# Swapping residues in an antibody against acyl-CoA dehydrogenase

The target is acyl-CoA dehydrogenase from Nocardioides, possibly a single domain of it: MTALPSPHLLDTLGTAVDARLGADHPDRAFTIKLCAEAIGFSWILSRRMPDGHVGRRARTSAALLLELAFPEMRAGVRHQLSVACEIIATGAHVPLTD

The starting antibody Fv, its heavy (H:) and light (L:) chains each numbered sequentially: VH: EVKLVESGGGLVAPGGSLKLSCAASGFTLKDYSMSWVRQTPEKRLEWVAYISNKGDETYYPDTVKGRFTISRDNAKNTLYLQMSSLKSEDTAIYYCIRRQNNDRYWGQGTTLTVSS VL: DVLMTQTPLSLPVSLGDQASISCRSSQTLDFSFGLTFLEWYLQKPGQSPKLLIYRASNRFSGVPDRFSGSGSGTDFTLKISRVEAEDLGVYYCFQSDKSPYTFGGGTKLEIK

Every structure and outcome here comes from a model's predictions, and none has been measured.

## Round 1

Q: H:Arg99 forms a salt bridge with target Asp24 and hydrogen-bonds to the backbone of target Ala23. What does H:R99N do?

A: The swap is predicted to be very harmful, so the starting design remains the running best. The model finds no reliable pose, probably because short, neutral asparagine cannot replace the salt bridge.

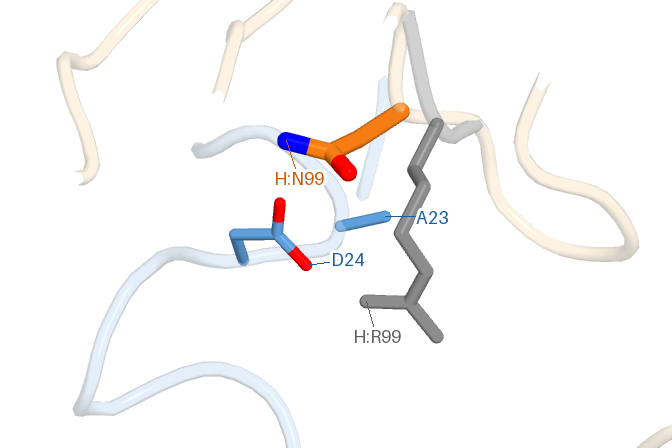
H:R99N near target Ala23 and Asp24, with the old side chain gray, the new one orange and target residues blue. The close-ups each come from a single predicted structure, whose polar contacts are dashed; a bond that most other predictions lack is treated as absent in the text.

## Round 2

Q: L:Ser32 has no steady contact, while L:Phe33 rests against target Ala36 and Glu37. How does L:S32F + L:F33I fare?

A: It is more likely to bind, by the model, and becomes the running best. L:Phe32 covers target Phe30, Lys33, Leu34 and Glu37, and L:Ile33 meets target Leu4 and Lys33. The backbones of L:Leu29 and L:Phe31 gain hydrogen bonds to target Lys33, though L:Leu35 leaves target Ile32. Burying more of this helix face plausibly helps, but the credit belongs to the pair.

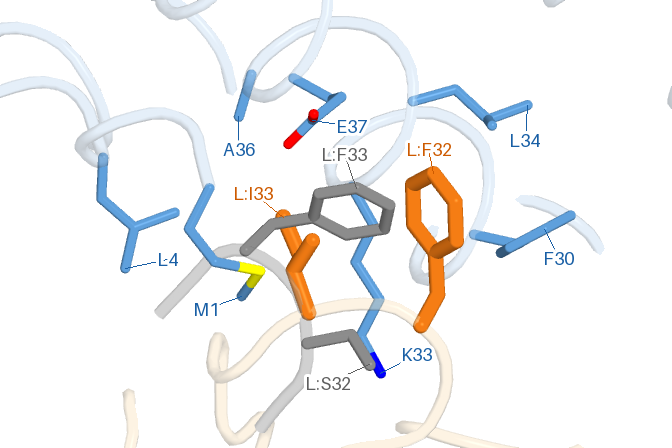
L:S32F + L:F33I with target Leu4, Phe30, Lys33, Leu34 and Glu37.

## Round 3

Q: H:Gln100 grazes target Asp18, Ala19 and Ala23, H:Asn102 hydrogen-bonds to target Asp11, and L:Ile33 touches target Leu4 and Lys33. What comes of H:Q100E + H:N102D + L:I33Y?

A: The model rates this far less likely to bind, and it is dropped. No convincing complex forms. The new acids may repel the target's aspartates, or the tyrosine may fit badly.

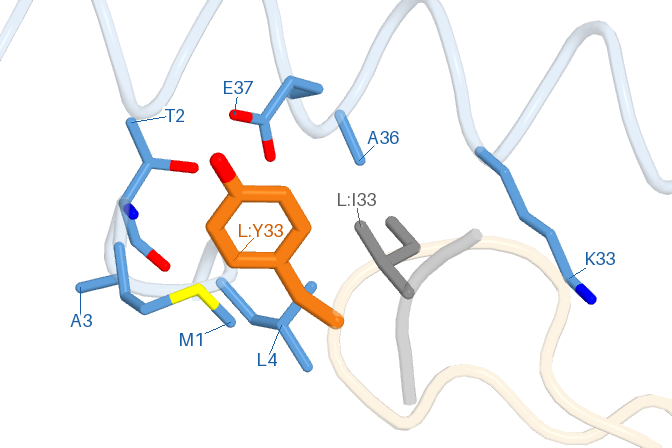
L:I33Y near target Leu4, Lys33, Ala36 and Glu37.

## Round 4

Q: L:Leu29 bonds to target Lys33 through its backbone. Does L:L29Q matter?

A: It is predicted to be harmful and is set aside. L:Gln29 keeps that bond, but L:Phe31 loses its own to the same lysine. Perhaps leucine helps hold the loop in shape.

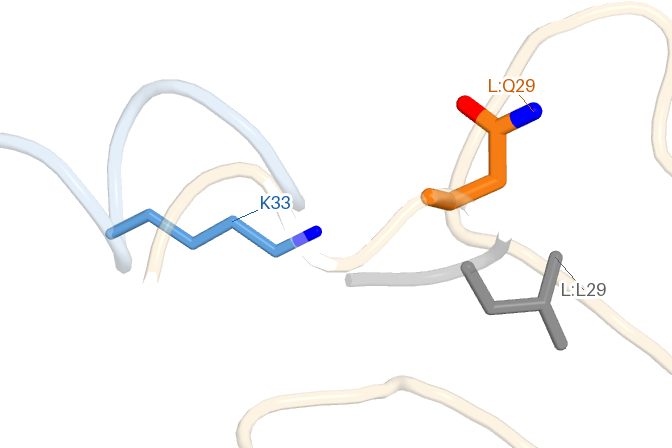
L:L29Q beside target Lys33.

## Round 5

Q: H:Tyr50 lies against target Asp24 and His25 and bonds to the Leu21 backbone. L:Leu35 touches target Leu10 and Lys33. L:Arg55 contacts target Pro7 and Leu10 and pairs with Asp11. What about H:Y50R + L:L35I + L:R55I?

A: Binding becomes far less likely, by the model, and the running best stands. The pose is uncertain. Losing an aromatic surface and a salt bridge could explain this, but no single swap can be blamed.

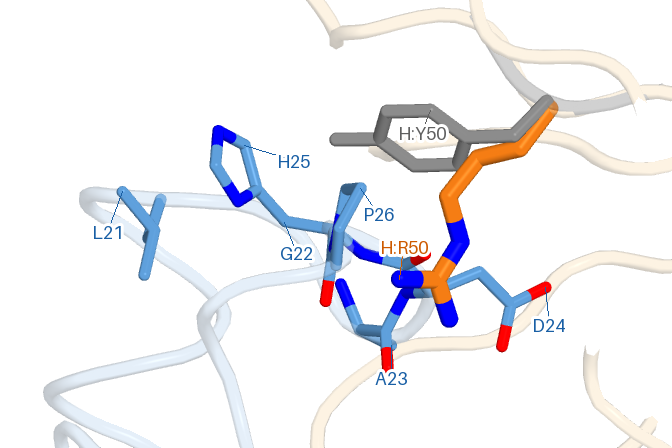
H:Y50R near target Leu21, Asp24, His25 and Pro26.

## Round 6

Q: H:Asn53 brushes target Ala19, H:Tyr59 leans on target Pro26, and H:Arg99 pairs with target Asp24. Where does H:N53Y + H:Y59M + H:R99V lead?

A: The trio is predicted to be very harmful and is discarded. The model cannot place the antibody reliably. Given round 1, removing the arginine may be enough to cause this.

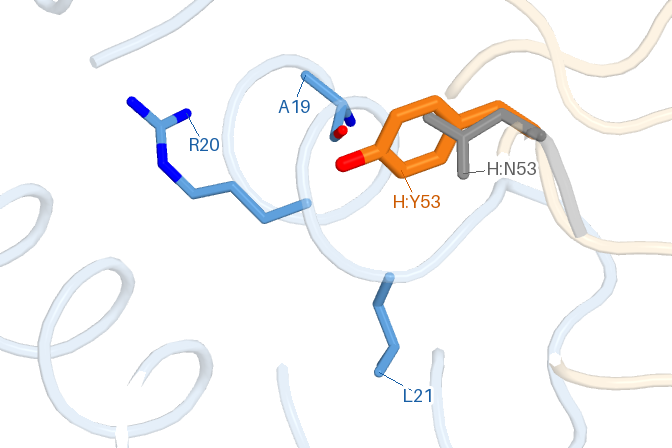
H:N53Y near target Ala19, Arg20 and Leu21.

## Round 7

Q: H:Tyr59 and L:Ser99 both touch target Pro26. What happens with H:Y59W + L:S99A?

A: This variant is far less likely to bind, by the model, and neither swap is kept. No clear pose emerges. Tryptophan might crowd the proline, or the serine hydroxyl might be missed.

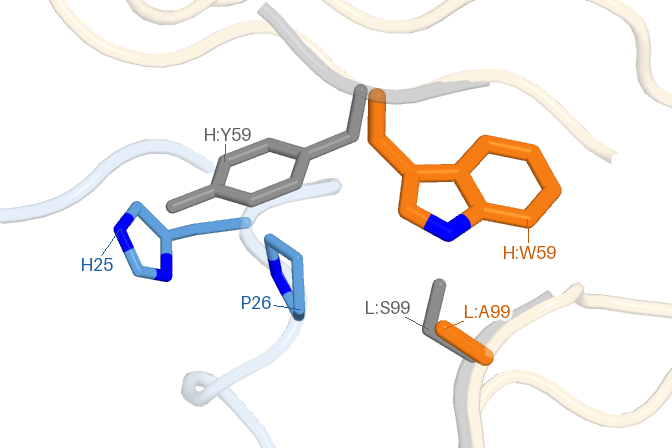
H:Y59W + L:S99A around target His25 and Pro26.

## Round 8

Q: L:Ser96 only skims target Arg28 and Ala29. What does L:S96L change?

A: It is predicted to be harmless but no real gain, so the running best stays. Leucine makes equally faint contact, and L:Ile33 slips off target Leu4. The extra bulk apparently finds little to cover.

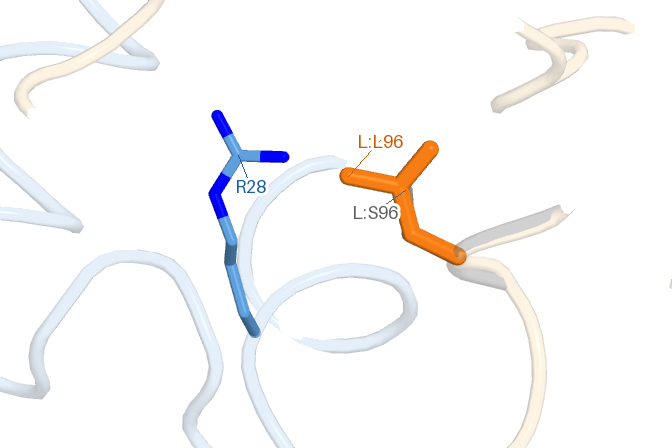
L:S96L near target Arg28.

## Round 9

Q: L:Ser99 sits against target Pro26. How does L:S99A do alone?

A: The model predicts it to be helpful, making this the running best. Alanine keeps the contact, and its methyl group plausibly suits the nonpolar ring. H:Tyr50 now reaches target Pro26, H:Arg99 settles against target Ala23, and H:Arg104 gains a salt bridge to target Asp24, while H:Ser35, H:Tyr50 and H:Asn101 give up hydrogen bonds. This points to tryptophan as the trouble in round 7.

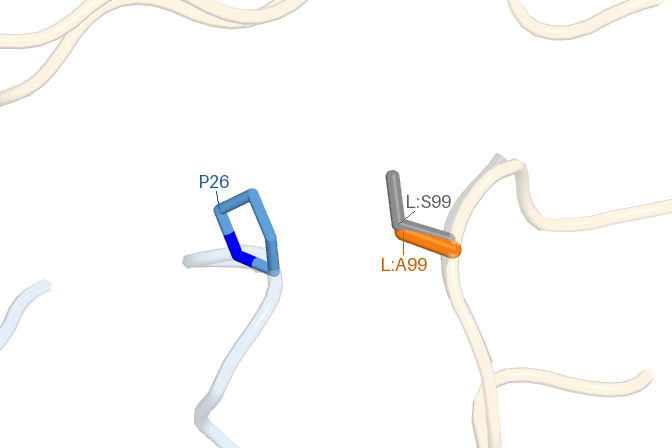
L:S99A beside target Pro26.

## Round 10

Q: H:Asn101 hydrogen-bonds to target Thr15, and L:Leu35 touches target Leu10 and Lys33. L:Tyr101 lies on target Asp24 and bonds to the backbone there and at His25. What follows from H:N101K + L:L35V + L:Y101F?

A: The result is more likely to bind, by the model, and all three swaps carry forward. L:Val35 adds contact with target Pro5 and a backbone bond to Lys33, and L:Ile33 also reaches that proline. L:Phe101 covers target Asp24 and Pro26, while H:Lys101 makes only glancing contacts. L:Tyr54 and L:Arg55 lose hydrogen bonds to target Asp11 and Pro7, respectively. Closer nonpolar packing may outweigh the lost bonds, though no swap is isolated.

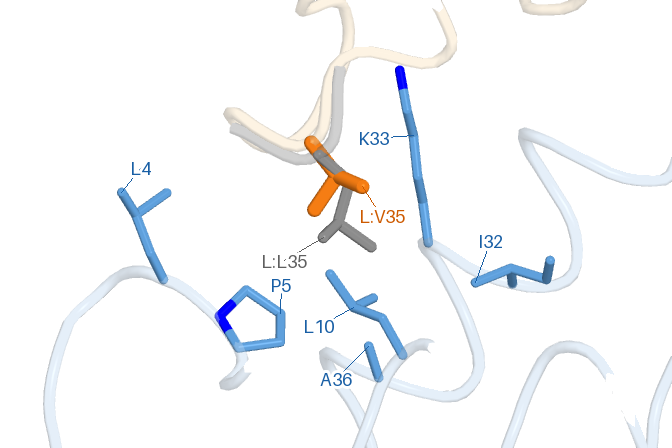
L:L35V among target Pro5, Leu10, Ile32 and Lys33.

## Round 11

Q: L:Ile33 now nestles against target Pro5 and Lys33. What is the effect of L:I33Y?

A: It is predicted to be very harmful, and isoleucine stays. The model loses any dependable pose. The starting design had phenylalanine here, so the problem may be tyrosine's hydroxyl, or a large ring in the remodelled loop. This swap may also have hurt in round 3.

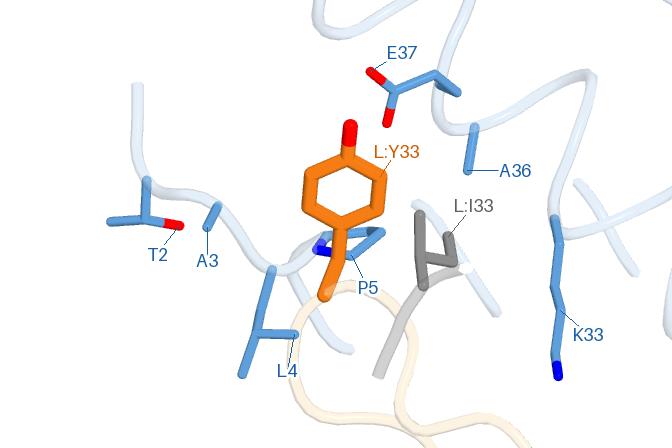
L:I33Y near target Leu4, Pro5 and Lys33.

## Round 12

Q: H:Arg99 touches target Ala23 and pairs with Asp24, but also lies against the like-charged target Arg28. How does H:R99H turn out?

A: By the model, it is far less likely to bind, so arginine remains. No trustworthy pose is found. Histidine is shorter and mostly neutral, and the salt bridge seems worth more than any relief from repulsion.

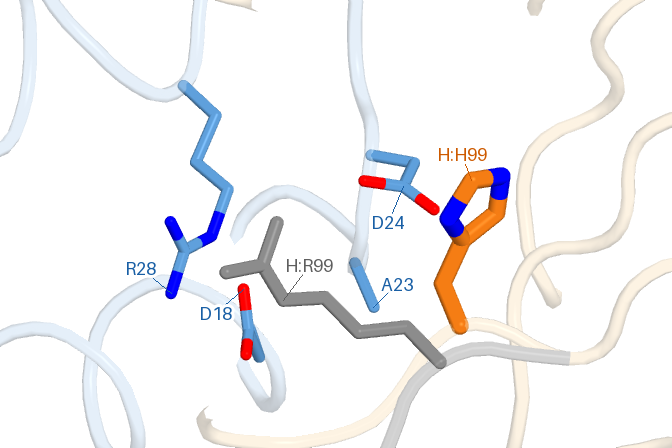
H:R99H near target Ala23, Asp24 and Arg28.

## Round 13

Q: H:Arg99 and H:Arg104 both pair with target Asp24, and L:Val35 contacts target Pro5, Leu10 and Lys33. What does H:R99E + H:R104N + L:V35I bring?

A: The combination is predicted to be very harmful and is rejected. Its placement is unresolved. Target Asp24 loses both positive partners and would face an acid, a likely cause, though the isoleucine's share is unknown.

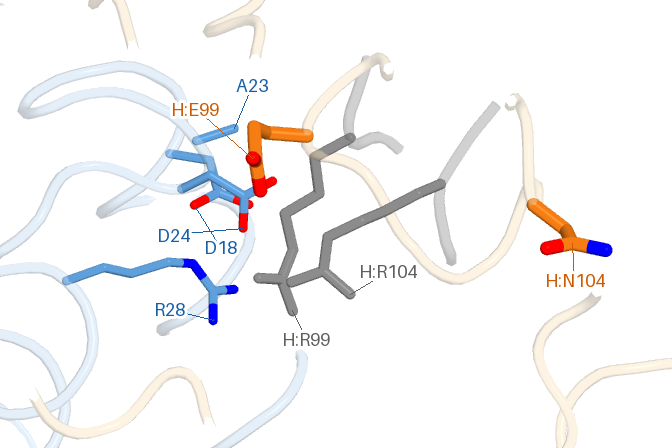
H:R99E + H:R104N near target Asp18, Asp24 and Arg28.

## Round 14

Q: L:Arg55 lies along target Leu10 and forms a salt bridge with Asp11. What happens with L:R55K?

A: The model finds binding far less likely, and the running best holds. There is no firm pose despite the preserved charge, suggesting that arginine's reach and flat, multiply bonding tip matter.

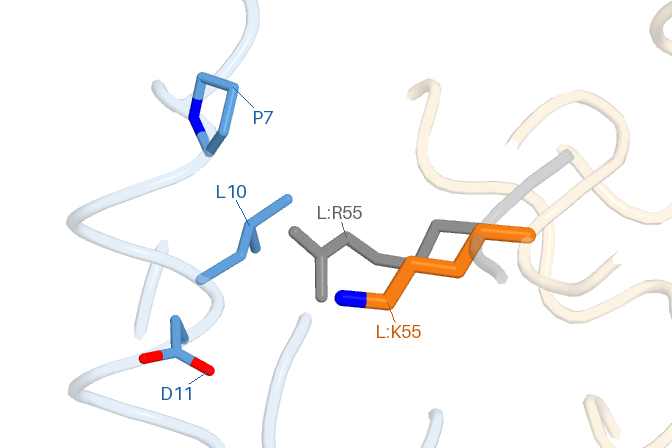
L:R55K near target Pro7, Leu10 and Asp11.

## Round 15

Q: L:Phe32 covers target Phe30, Lys33, Leu34 and Glu37, and L:Asp97 pairs with target Lys33. How does L:F32G + L:D97L fare?

A: The pair is predicted to be very harmful and is not adopted. The model settles on no complex. A broad packing surface and a salt bridge vanish together, and either loss could be responsible.

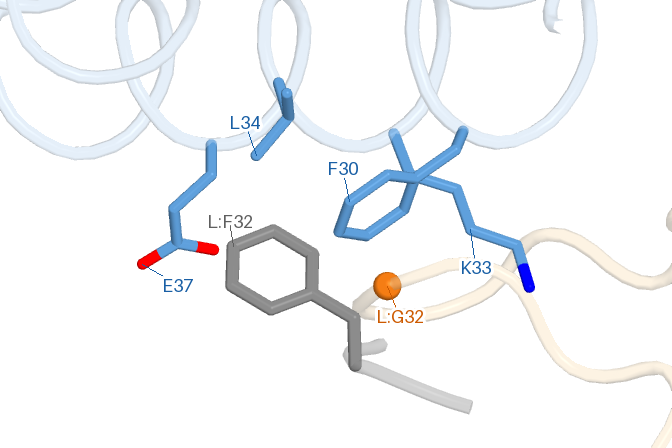
L:F32G near target Phe30, Lys33, Leu34 and Glu37.

## What this target wants

The overall best comes from round 10 and carries H:N101K + L:S32F + L:F33I + L:L35V + L:S99A + L:Y101F. The model places it confidently and rates it far more likely to bind than the start.

Its sequence: VH: EVKLVESGGGLVAPGGSLKLSCAASGFTLKDYSMSWVRQTPEKRLEWVAYISNKGDETYYPDTVKGRFTISRDNAKNTLYLQMSSLKSEDTAIYYCIRRQKNDRYWGQGTTLTVSS VL: DVLMTQTPLSLPVSLGDQASISCRSSQTLDFFIGVTFLEWYLQKPGQSPKLLIYRASNRFSGVPDRFSGSGSGTDFTLKISRVEAEDLGVYYCFQSDKAPFTFGGGTKLEIK

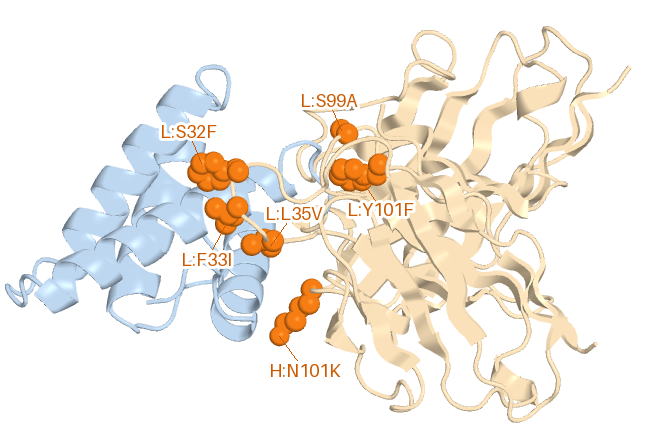
The final complex, with the target pale blue, the antibody pale orange and side chains that differ from the start as orange spheres.

The predictions favor arginines facing the target's acids: H:Arg99, joined by H:Arg104, at target Asp24, and L:Arg55 at target Asp11. Target Lys33 is held by L:Asp97 and by backbone bonds from the light-chain loop that includes L:Leu29.

Around these anchors, the model prefers closely fitted nonpolar side chains. L:Phe32 covers target Phe30 and Leu34, while the smaller L:Ile33 and L:Val35 meet target Pro5. L:Ala99, L:Phe101, H:Tyr50 and H:Tyr59 surround target Pro26. Several of these were changed only in groups, so their individual worth is uncertain.

The predictions argue against replacing H:Arg99, substituting even lysine for L:Arg55, and introducing L:Tyr33, L:Gln29 or, probably, H:Trp59.